# Mutations in an antibody Fv against a RelE/ParE family toxin

The target is a type II toxin-antitoxin system RelE/ParE family toxin from Streptosporangiales.

Target sequence: MGERSKARWRFYTTPSGAEVVSKEIREVLQGKPPLIELGNLMWRIEHDNVLDRDVRTLGRGLREARLSHAGNEYRLYYALLTDGEHLLLGLKFHQKGSGGAQERAIETARDRLAEWRSRI

Starting Fv, numbered sequentially along each chain: VH: QVQLQQSGPRLVRPSQTLSLTCAISGDSVTSNYVAWNWIRQSPSRGLEWLGYTFNFFVWLNDYAVSVKSRITVNPDTSRNQFTLQLNSVTPEDTALYYCARFSFSTLLDYWGQGTLVTVSS VL: QSALTQPASVSGSPGQSITISCTGTSSNIGDSKYISWYQQHPDKAPKVLLYYVSNRASGVSSRFSGSKSGNTASLTISGLQAEDQADYHCSSSEDGLRYVFGGGTKLTVL

Folding the sequences together gives this model.
Amino acid sequence: MGERSKARWRFYTTPSGAEVVSKEIREVLQGKPPLIELGNLMWRIEHDNVLDRDVRTLGRGLREARLSHAGNEYRLYYALLTDGEHLLLGLKFHQKGSGGAQERAIETARDRLAEWRSRI
Amino acid sequence: QVQLQQSGPRLVRPSQTLSLTCAISGDSVTSNYVAWNWIRQSPSRGLEWLGYTFNFFVWLNDYAVSVKSRITVNPDTSRNQFTLQLNSVTPEDTALYYCARFSFSTLLDYWGQGTLVTVSS
Amino acid sequence: QSALTQPASVSGSPGQSITISCTGTSSNIGDSKYISWYQQHPDKAPKVLLYYVSNRASGVSSRFSGSKSGNTASLTISGLQAEDQADYHCSSSEDGLRYVFGGGTKLTVL
Repeated sequence: MGERSKARWRFYTTPSGAEVVSKEIREVLQGKPPLIELGNLMWRIEHDNVLDRDVRTLGRGLREARLSHAGNEYRLYYALLTDGEHLLLGLKFHQKGSGGAQERAIETARDRLAEWRSRI
Repeated sequence: QVQLQQSGPRLVRPSQTLSLTCAISGDSVTSNYVAWNWIRQSPSRGLEWLGYTFNFFVWLNDYAVSVKSRITVNPDTSRNQFTLQLNSVTPEDTALYYCARFSFSTLLDYWGQGTLVTVSS
Repeated sequence: QSALTQPASVSGSPGQSITISCTGTSSNIGDSKYISWYQQHPDKAPKVLLYYVSNRASGVSSRFSGSKSGNTASLTISGLQAEDQADYHCSSSEDGLRYVFGGGTKLTVL
């Protein structure tokens, strides 16, 4: 009934087709349990079933999803794109560290989003 | 409406391989965030989870410790189904076998009709 | 032997409430959100009643409720009816995908 209005996940790929976000996820998350929890978080985002602590907006269309597992903190940066099919575009994944590392991850996510949008 | 329809032989000889198939309608075996499970039931052990194949951008598999050395669960994308292979069966593998879908919405939400498999000479 | 402990049987009269317990460990019950209950009538496949501890599956009567305290999950059936006579199974998972089950509880409606 309203199913076609639902946003669906896709991970950013570079113009050459490199699956950089998927690679980041596999490299950063060690083993199946944290990967499964990421899947749960992404599913909840897709179905508008998140807690306030799960996501925040960062301005200019960028959002941050927050994952905790076994004392470690992780971030998935993404955008909701509504020009056509509704798309949840995963843009960067990293383990939270110093503020400098987080700022660089956000900058990477913004660069990837700008590049994606330029493809008109 | 998701439906799971099982098929496979009902009698298997000891030391042979038990093979079962679960055909899916109303969903795709390739659906992201969905795991496809095998579970068996016997009077002595009750319900026993055996393993899954799970699609989350790559295929992942996991199996119960009790059968890990003998079991394989595989998707068959061309036929929209998934299979169980259990090697080197013994009479203790006699059970009612179910396939079941996992989703984050309702956990193990759809089950096949069950296939009673007897392992006997 | 089952990873989760359920009573082998419980009974009640029509109109009464009964509770079925499911006890595990901190890792598979206490700290887990992946707890489900299934109803199984004779010669039928299990059918999900409750998931995520207390959420009712579609079409399940509000007479069925679930809760968890410490390492014990509980299924409560209020206003017991003849059709509730069945086997009841609990399950849990530490990660949402690897499941363990209780031994099952046979409910008899007197």

All structures and binding effects here are model predictions, so experiments might show something different.

## Trial 1: heavy-chain F to L at position 54

Heavy-chain F54, in CDR-H2, only grazes target I36. Putting leucine here is predicted to weaken binding, so the starting design stays.

The leucine makes no steady target contact, and nearby heavy-chain F57 trades target M42 for S22 and I25. The ring at 54 may matter mainly by helping to position its loop.

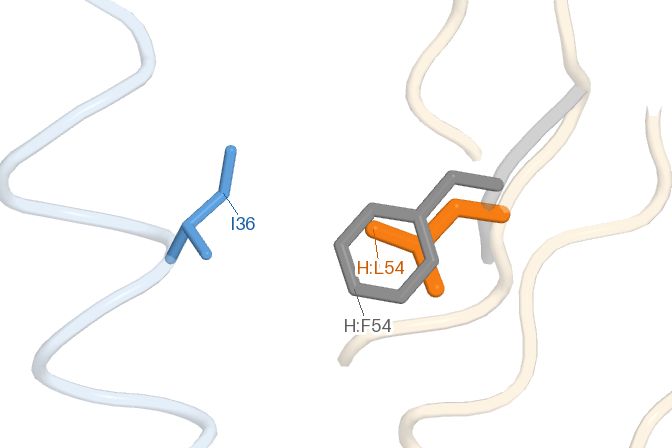
Heavy-chain F to L at position 54 beside target I36, with the old side chain gray, the new one orange and the target blue. Dashes in these pictures mark polar contacts in a single prediction; some don't hold up in repeat predictions, and the text doesn't count them.

## Trial 2: heavy-chain F to W at position 57 and V to F at position 58

In the same loop, heavy-chain F57 rests against target F11 and M42, while heavy-chain V58 has no steady partner. With both mutated, predicted affinity increases, and this becomes the best design so far.

The tryptophan keeps both contacts and adds target W9, and the new phenylalanine reaches target R26 and L35. Both plausibly bury more nonpolar surface, though this trial cannot divide the credit.

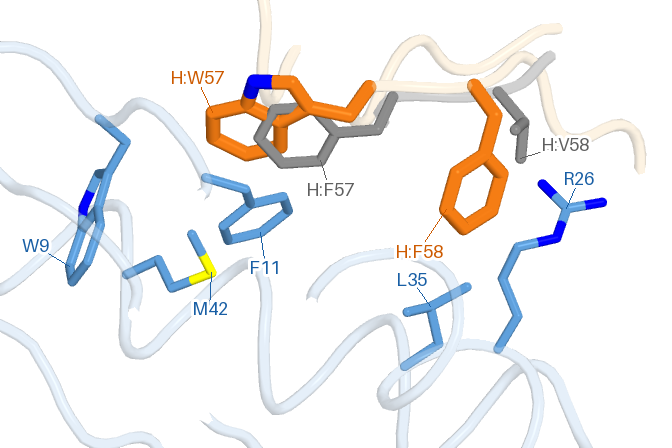
Heavy-chain F to W at position 57 and V to F at position 58, with target W9, F11, R26, L35 and M42.

## Trial 3: heavy-chain F to N at position 104

Heavy-chain F104, in CDR-H3, lies along a target helix at G39, N40 and W43. Applied to the best design so far, asparagine is computed to disfavor binding and is dropped.

It only brushes target I36, G39 and N40. Heavy-chain Y33 also loses target M42, and heavy-chain N61 and D62 release target K32. Glycine leaves a flat patch on a helix, which a ring probably covers better than a small amide.

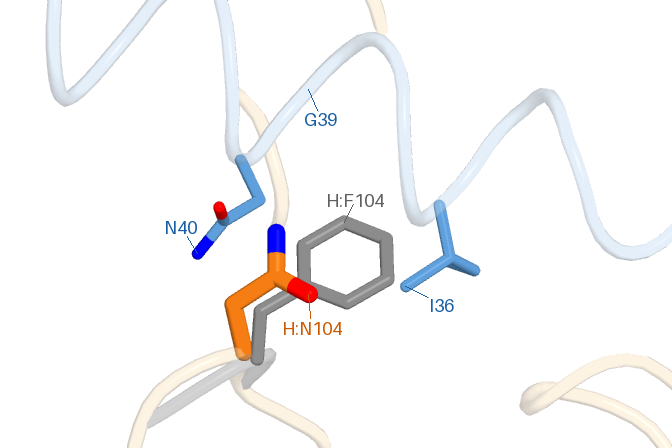
Heavy-chain F to N at position 104, with the old binder laid onto the new pose near target I36, G39 and N40.

## Trial 4: heavy-chain Y to Q at position 33 and light-chain L to M at position 97

Heavy-chain Y33, in CDR-H1, covers target G39, M42 and W43, and light-chain L97, in CDR-L3, touches target I36. Carrying both mutations, the modelled complex appears less stable than the best design so far, and neither is kept.

The pose shifts. The methionine still meets target I36, but the glutamine only skims target W43 and E46. Lost aromatic packing is the likelier cause, although the pair alone cannot establish that.

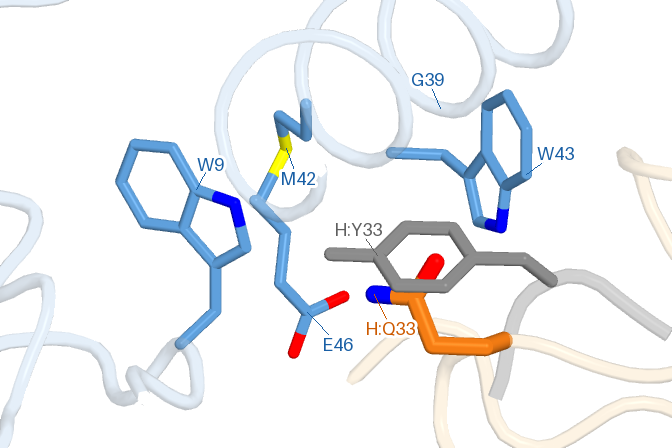
Heavy-chain Y to Q at position 33, with target W9, G39, M42, W43 and E46.

## Trial 5: heavy-chain W to Y at position 57

Heavy-chain W57 spans the target's strand residues W9 and F11 and its helical M42. The model says tyrosine greatly weakens the interface, so tryptophan stays.

Only the contact with target F11 survives. An aromatic ring is apparently not enough, and the shape of the fused indole may be what reaches all three partners.

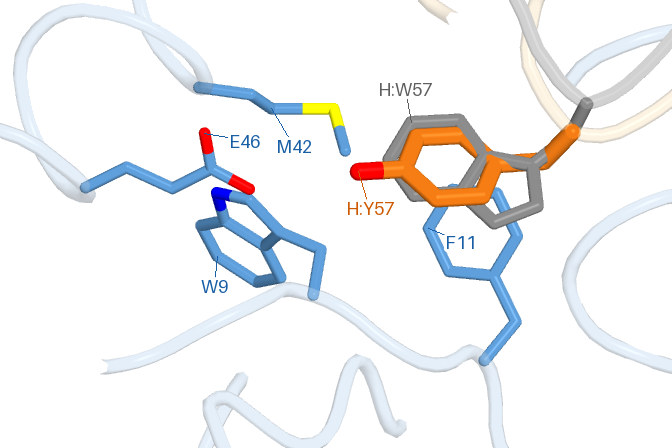
Heavy-chain W to Y at position 57, with target W9, F11, M42 and E46.

## Trial 6: heavy-chain F to D at position 58 and F to S at position 104

Heavy-chain F58 leans on target R26 and L35, and heavy-chain F104 on target G39, N40 and W43. Replacing both rings sharply weakens predicted binding, and the pair is discarded.

The aspartate forms a salt bridge with target R26, the serine touches only target N40, and heavy-chain N61 loses its backbone hydrogen bond to target K32. One ion pair seems a poor exchange for two packed rings, but the separate costs are unknown.

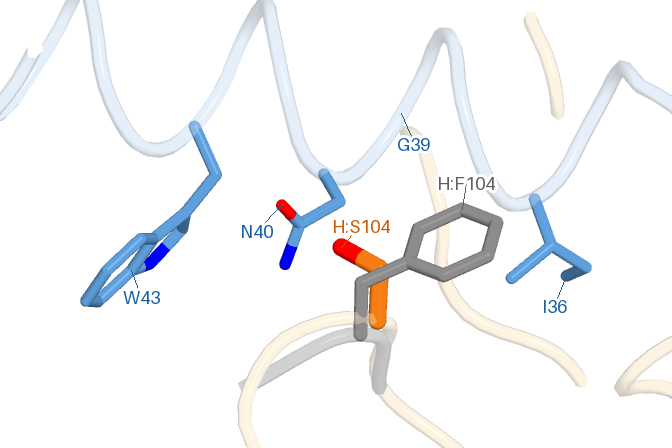
Heavy-chain F to S at position 104, with the old binder laid onto the new pose near target I36, G39, N40 and W43.

## Trial 7: heavy-chain F to H at position 104

Histidine now replaces heavy-chain F104 over target G39, N40 and W43. Predicted affinity is roughly maintained, and the best design so far keeps phenylalanine.

Histidine preserves all three contacts and hydrogen bonds to target N40, while light-chain Y34 gains a hydrogen bond to target E37. The site appears to accept a polar side chain if it is a flat ring. The new bonds may do little more than replace bonds to water.

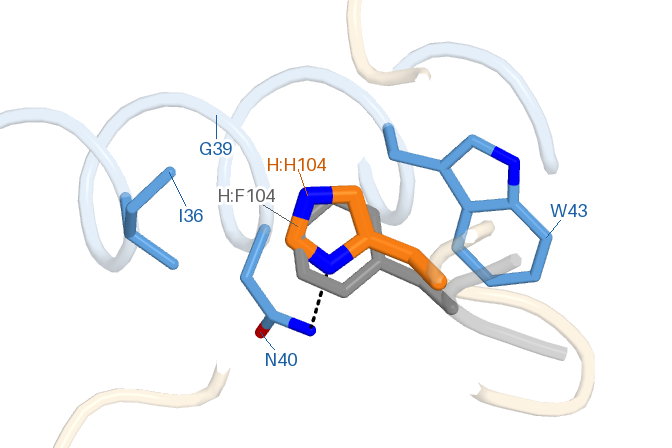
Heavy-chain F to H at position 104, with target I36, G39, N40 and W43.

## Trial 8: heavy-chain W to N at position 57

This mutation puts a small amide where heavy-chain W57 meets target W9, F11 and M42. It is predicted to disfavor binding and is not carried forward.

Asparagine retains only target F11. Heavy-chain F58 moves from target L35 to F11, S22 and I25, and the heavy-chain N61 and D62 contacts with target K32 disappear. The neighboring ring may partly make up for the missing indole.

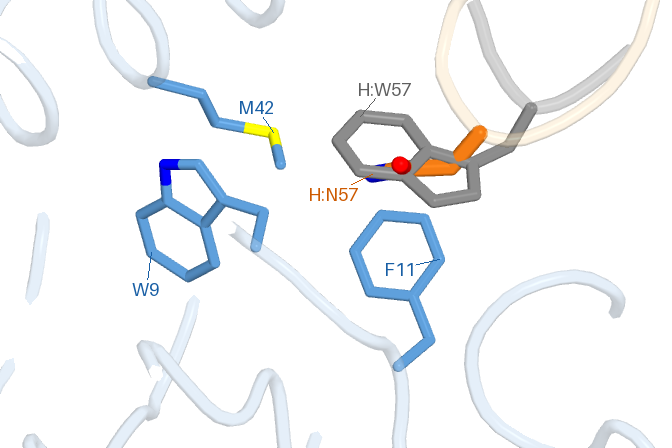
Heavy-chain W to N at position 57, with target W9, F11 and M42.

## Trial 9: heavy-chain F to T at position 104

Heavy-chain F104, against target G39, N40 and W43, becomes a short, branched threonine. The modelled complex appears less stable than the best design so far, so phenylalanine remains.

Threonine reaches target G39 and N40 but misses W43. Asparagine and serine miss it too, whereas histidine does not, which suggests that a ring's reach along the helix matters in this pose.

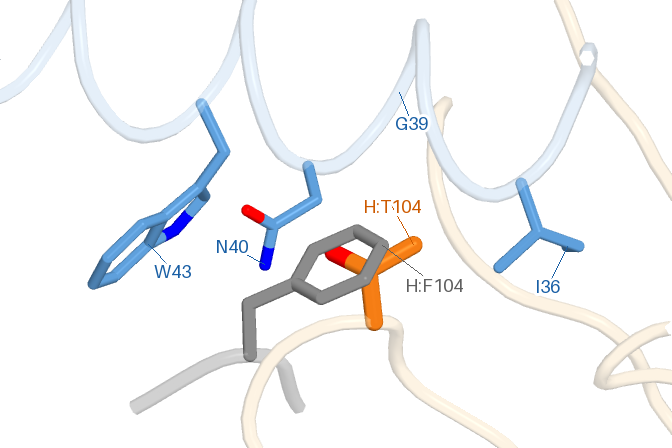
Heavy-chain F to T at position 104, with target I36, G39, N40 and W43.

## Trial 10: heavy-chain F to M at position 58

Heavy-chain F58 lies against target R26 and L35. According to the model, methionine weakens the interface, and it is set aside.

It holds target R26 but loses L35, as aspartate does. A flexible hydrophobic chain probably covers this surface less well than a broad, rigid ring.

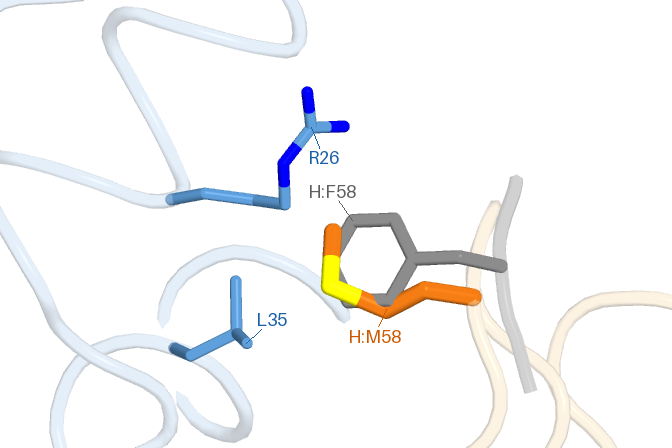
Heavy-chain F to M at position 58, with target R26 and L35.

## Trial 11: light-chain L to M at position 97

Light-chain L97, which touches target I36, is now mutated alone. Methionine leaves predicted binding about as it is, and leucine is retained.

The contact with target I36 persists, so either hydrophobic side chain seems adequate. This also points to the glutamine at heavy-chain position 33 as the main liability in trial 4.

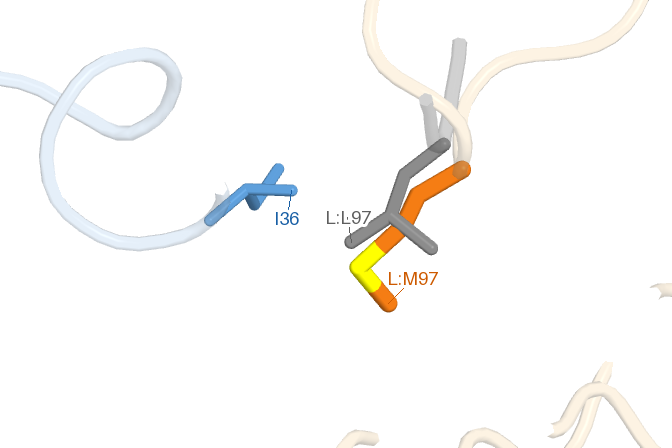
Light-chain L to M at position 97, with target I36.

## Trial 12: heavy-chain W to G at position 57

Glycine removes the whole side chain that heavy-chain W57 sets against target W9, F11 and M42. Computed affinity decreases relative to the best design so far, which stands.

The glycine only brushes target F11 and S22. Heavy-chain Y33 leaves target G39 and engages W9, while heavy-chain F58 exchanges target L35 for I25. Such rearrangement might explain why glycine and asparagine cost less than tyrosine, whose neighbors gain nothing.

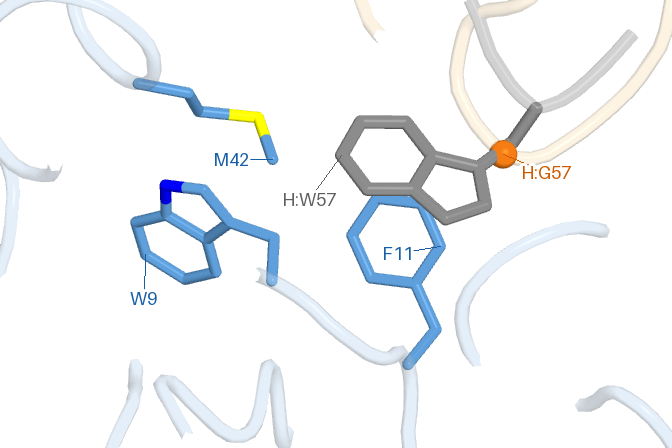
Heavy-chain W to G at position 57, with target W9, F11 and M42.

## Trial 13: heavy-chain S to R at position 105

Heavy-chain S105, in CDR-H3, sits against target W43. Arginine here is predicted to favor binding and joins the best design so far.

Its partner is still target W43, but the pose shifts. Heavy-chain Y33 now hydrogen bonds to target E46, and heavy-chain W57 to the backbone of target W9. Heavy-chain F58 gains target S22 and gives up L35, while heavy-chain N61 and D62 leave target K32. Arginine can lie favorably across an indole, although the benefit could equally come from the new hydrogen bonds.

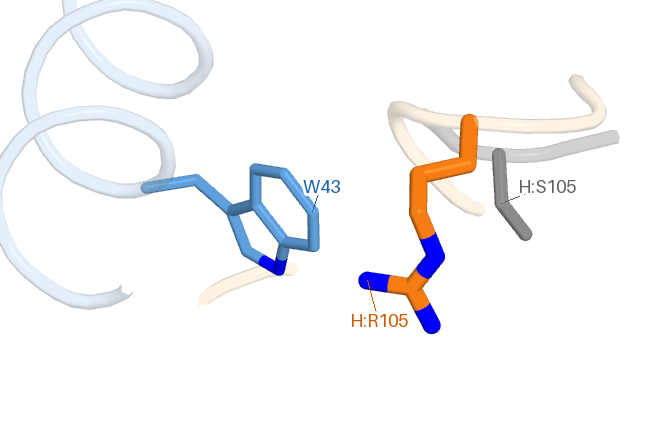
Heavy-chain S to R at position 105, with the old binder laid onto the new pose near target W43.

## Trial 14: heavy-chain W to I at position 57

Heavy-chain W57 now combines packing against target W9, F11 and M42 with its hydrogen bond to the target backbone. With isoleucine, the modelled complex appears far less stable, so tryptophan is kept.

The pose shifts again, placing isoleucine against target F11, S22 and I25 and breaking the bond between heavy-chain Y33 and target E46. Like every other replacement for this tryptophan, it loses target W9 and M42, so hydrophobicity alone seems insufficient.

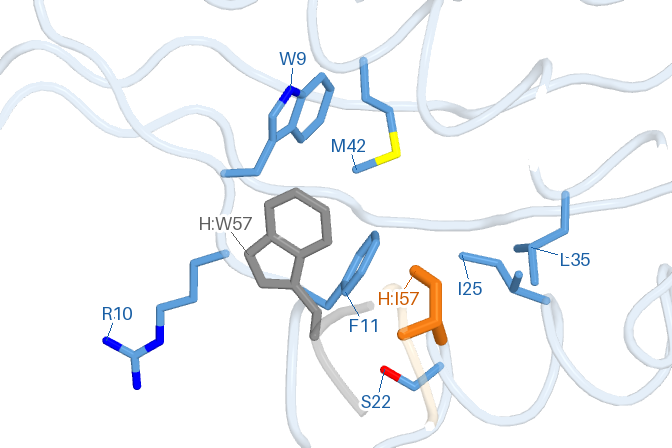
Heavy-chain W to I at position 57, with target W9, R10, F11, S22, I25, L35 and M42.

## Trial 15: light-chain Y to T at position 99

Light-chain Y99, in CDR-L3, makes no steady contact with the target. The model says threonine strengthens the interface, and this becomes the best design so far.

Threonine has no steady target partner either, so the contacts do not explain the gain. An indirect effect on loop packing is possible.

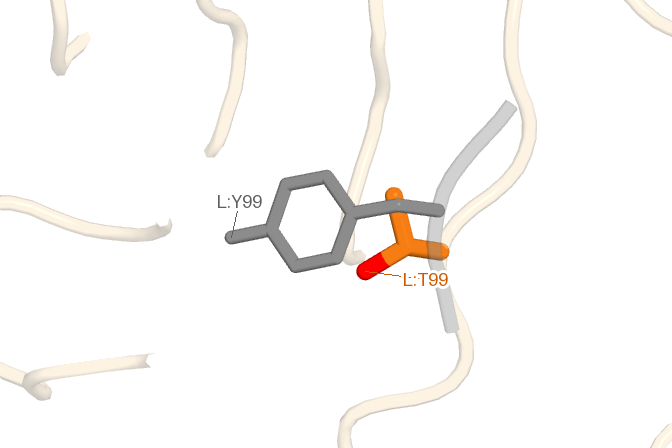
Light-chain Y to T at position 99, with no target residue close enough to draw.

## Trial 16: light-chain D to S at position 31

Light-chain D31, in CDR-L1, also lacks a steady target contact. Serine leaves predicted binding essentially unchanged, so aspartate stays.

The serine does not engage the target either, and the charge here probably matters little.

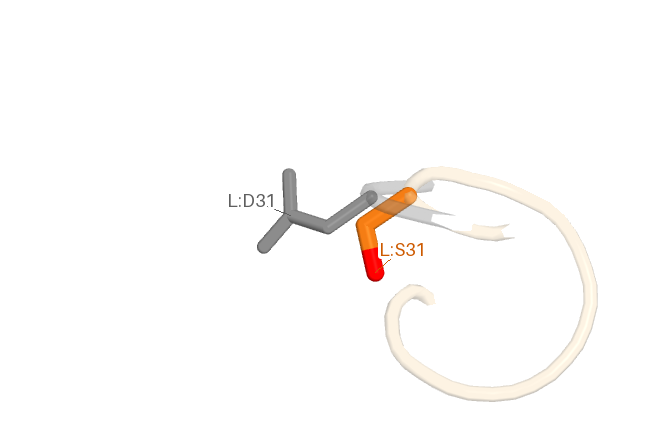
Light-chain D to S at position 31, with no target residue close enough to draw.

## The final design

The best design overall comes from trial 15 and is predicted to bind far better than the start. Its heavy-chain mutations are F to W at position 57, V to F at position 58 and S to R at position 105, and its light-chain mutation is Y to T at position 99.

Final Fv: VH: QVQLQQSGPRLVRPSQTLSLTCAISGDSVTSNYVAWNWIRQSPSRGLEWLGYTFNFWFWLNDYAVSVKSRITVNPDTSRNQFTLQLNSVTPEDTALYYCARFSFRTLLDYWGQGTLVTVSS VL: QSALTQPASVSGSPGQSITISCTGTSSNIGDSKYISWYQQHPDKAPKVLLYYVSNRASGVSSRFSGSKSGNTASLTISGLQAEDQADYHCSSSEDGLRTVFGGGTKLTVL

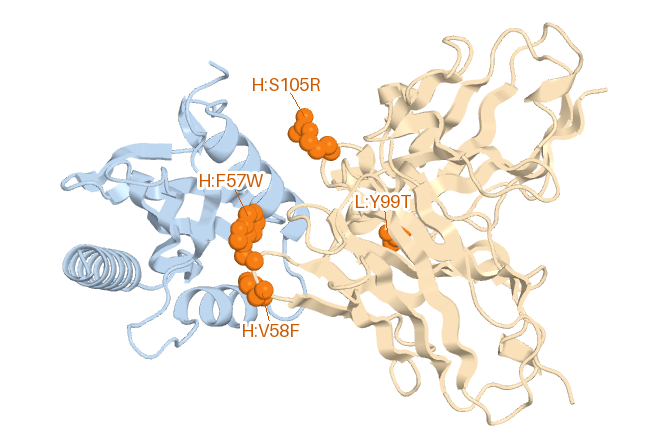
The whole final complex, with the target pale blue, the binder pale orange and the side chains that differ from the start as orange spheres.

## What this target wants from a binder

The predictions favor aromatic side chains spread over the target helix from L35 to E46 and the adjoining W9 and F11. Heavy-chain position 57 has the clearest preference: tryptophan, which bridges strand and helix and hydrogen bonds to the target backbone. Phenylalanine is favored at heavy-chain position 58, where it ends up against target F11, S22, I25 and R26. Heavy-chain position 104 prefers a flat ring, either phenylalanine or histidine, and in the final pose its phenylalanine covers target I36 and G39. Target W43 is then held by heavy-chain R105 and Y33, with the tyrosine also bonding to target E46.

Around this core, heavy-chain F54, F56 and F102 and light-chain L97 cover the nonpolar surface near target L35 and I36, with methionine tolerated in place of the leucine. Light-chain Y34 and Y52 hydrogen bond to target E37 and N40, respectively, though no trial tests them.

The predictions argue against exchanging the central rings for small, aliphatic or nonaromatic polar side chains, and against assuming that an added hydrogen bond or salt bridge will pay for itself. They also favor threonine over tyrosine at light-chain position 99, so loop positions outside the contact surface deserve attention too.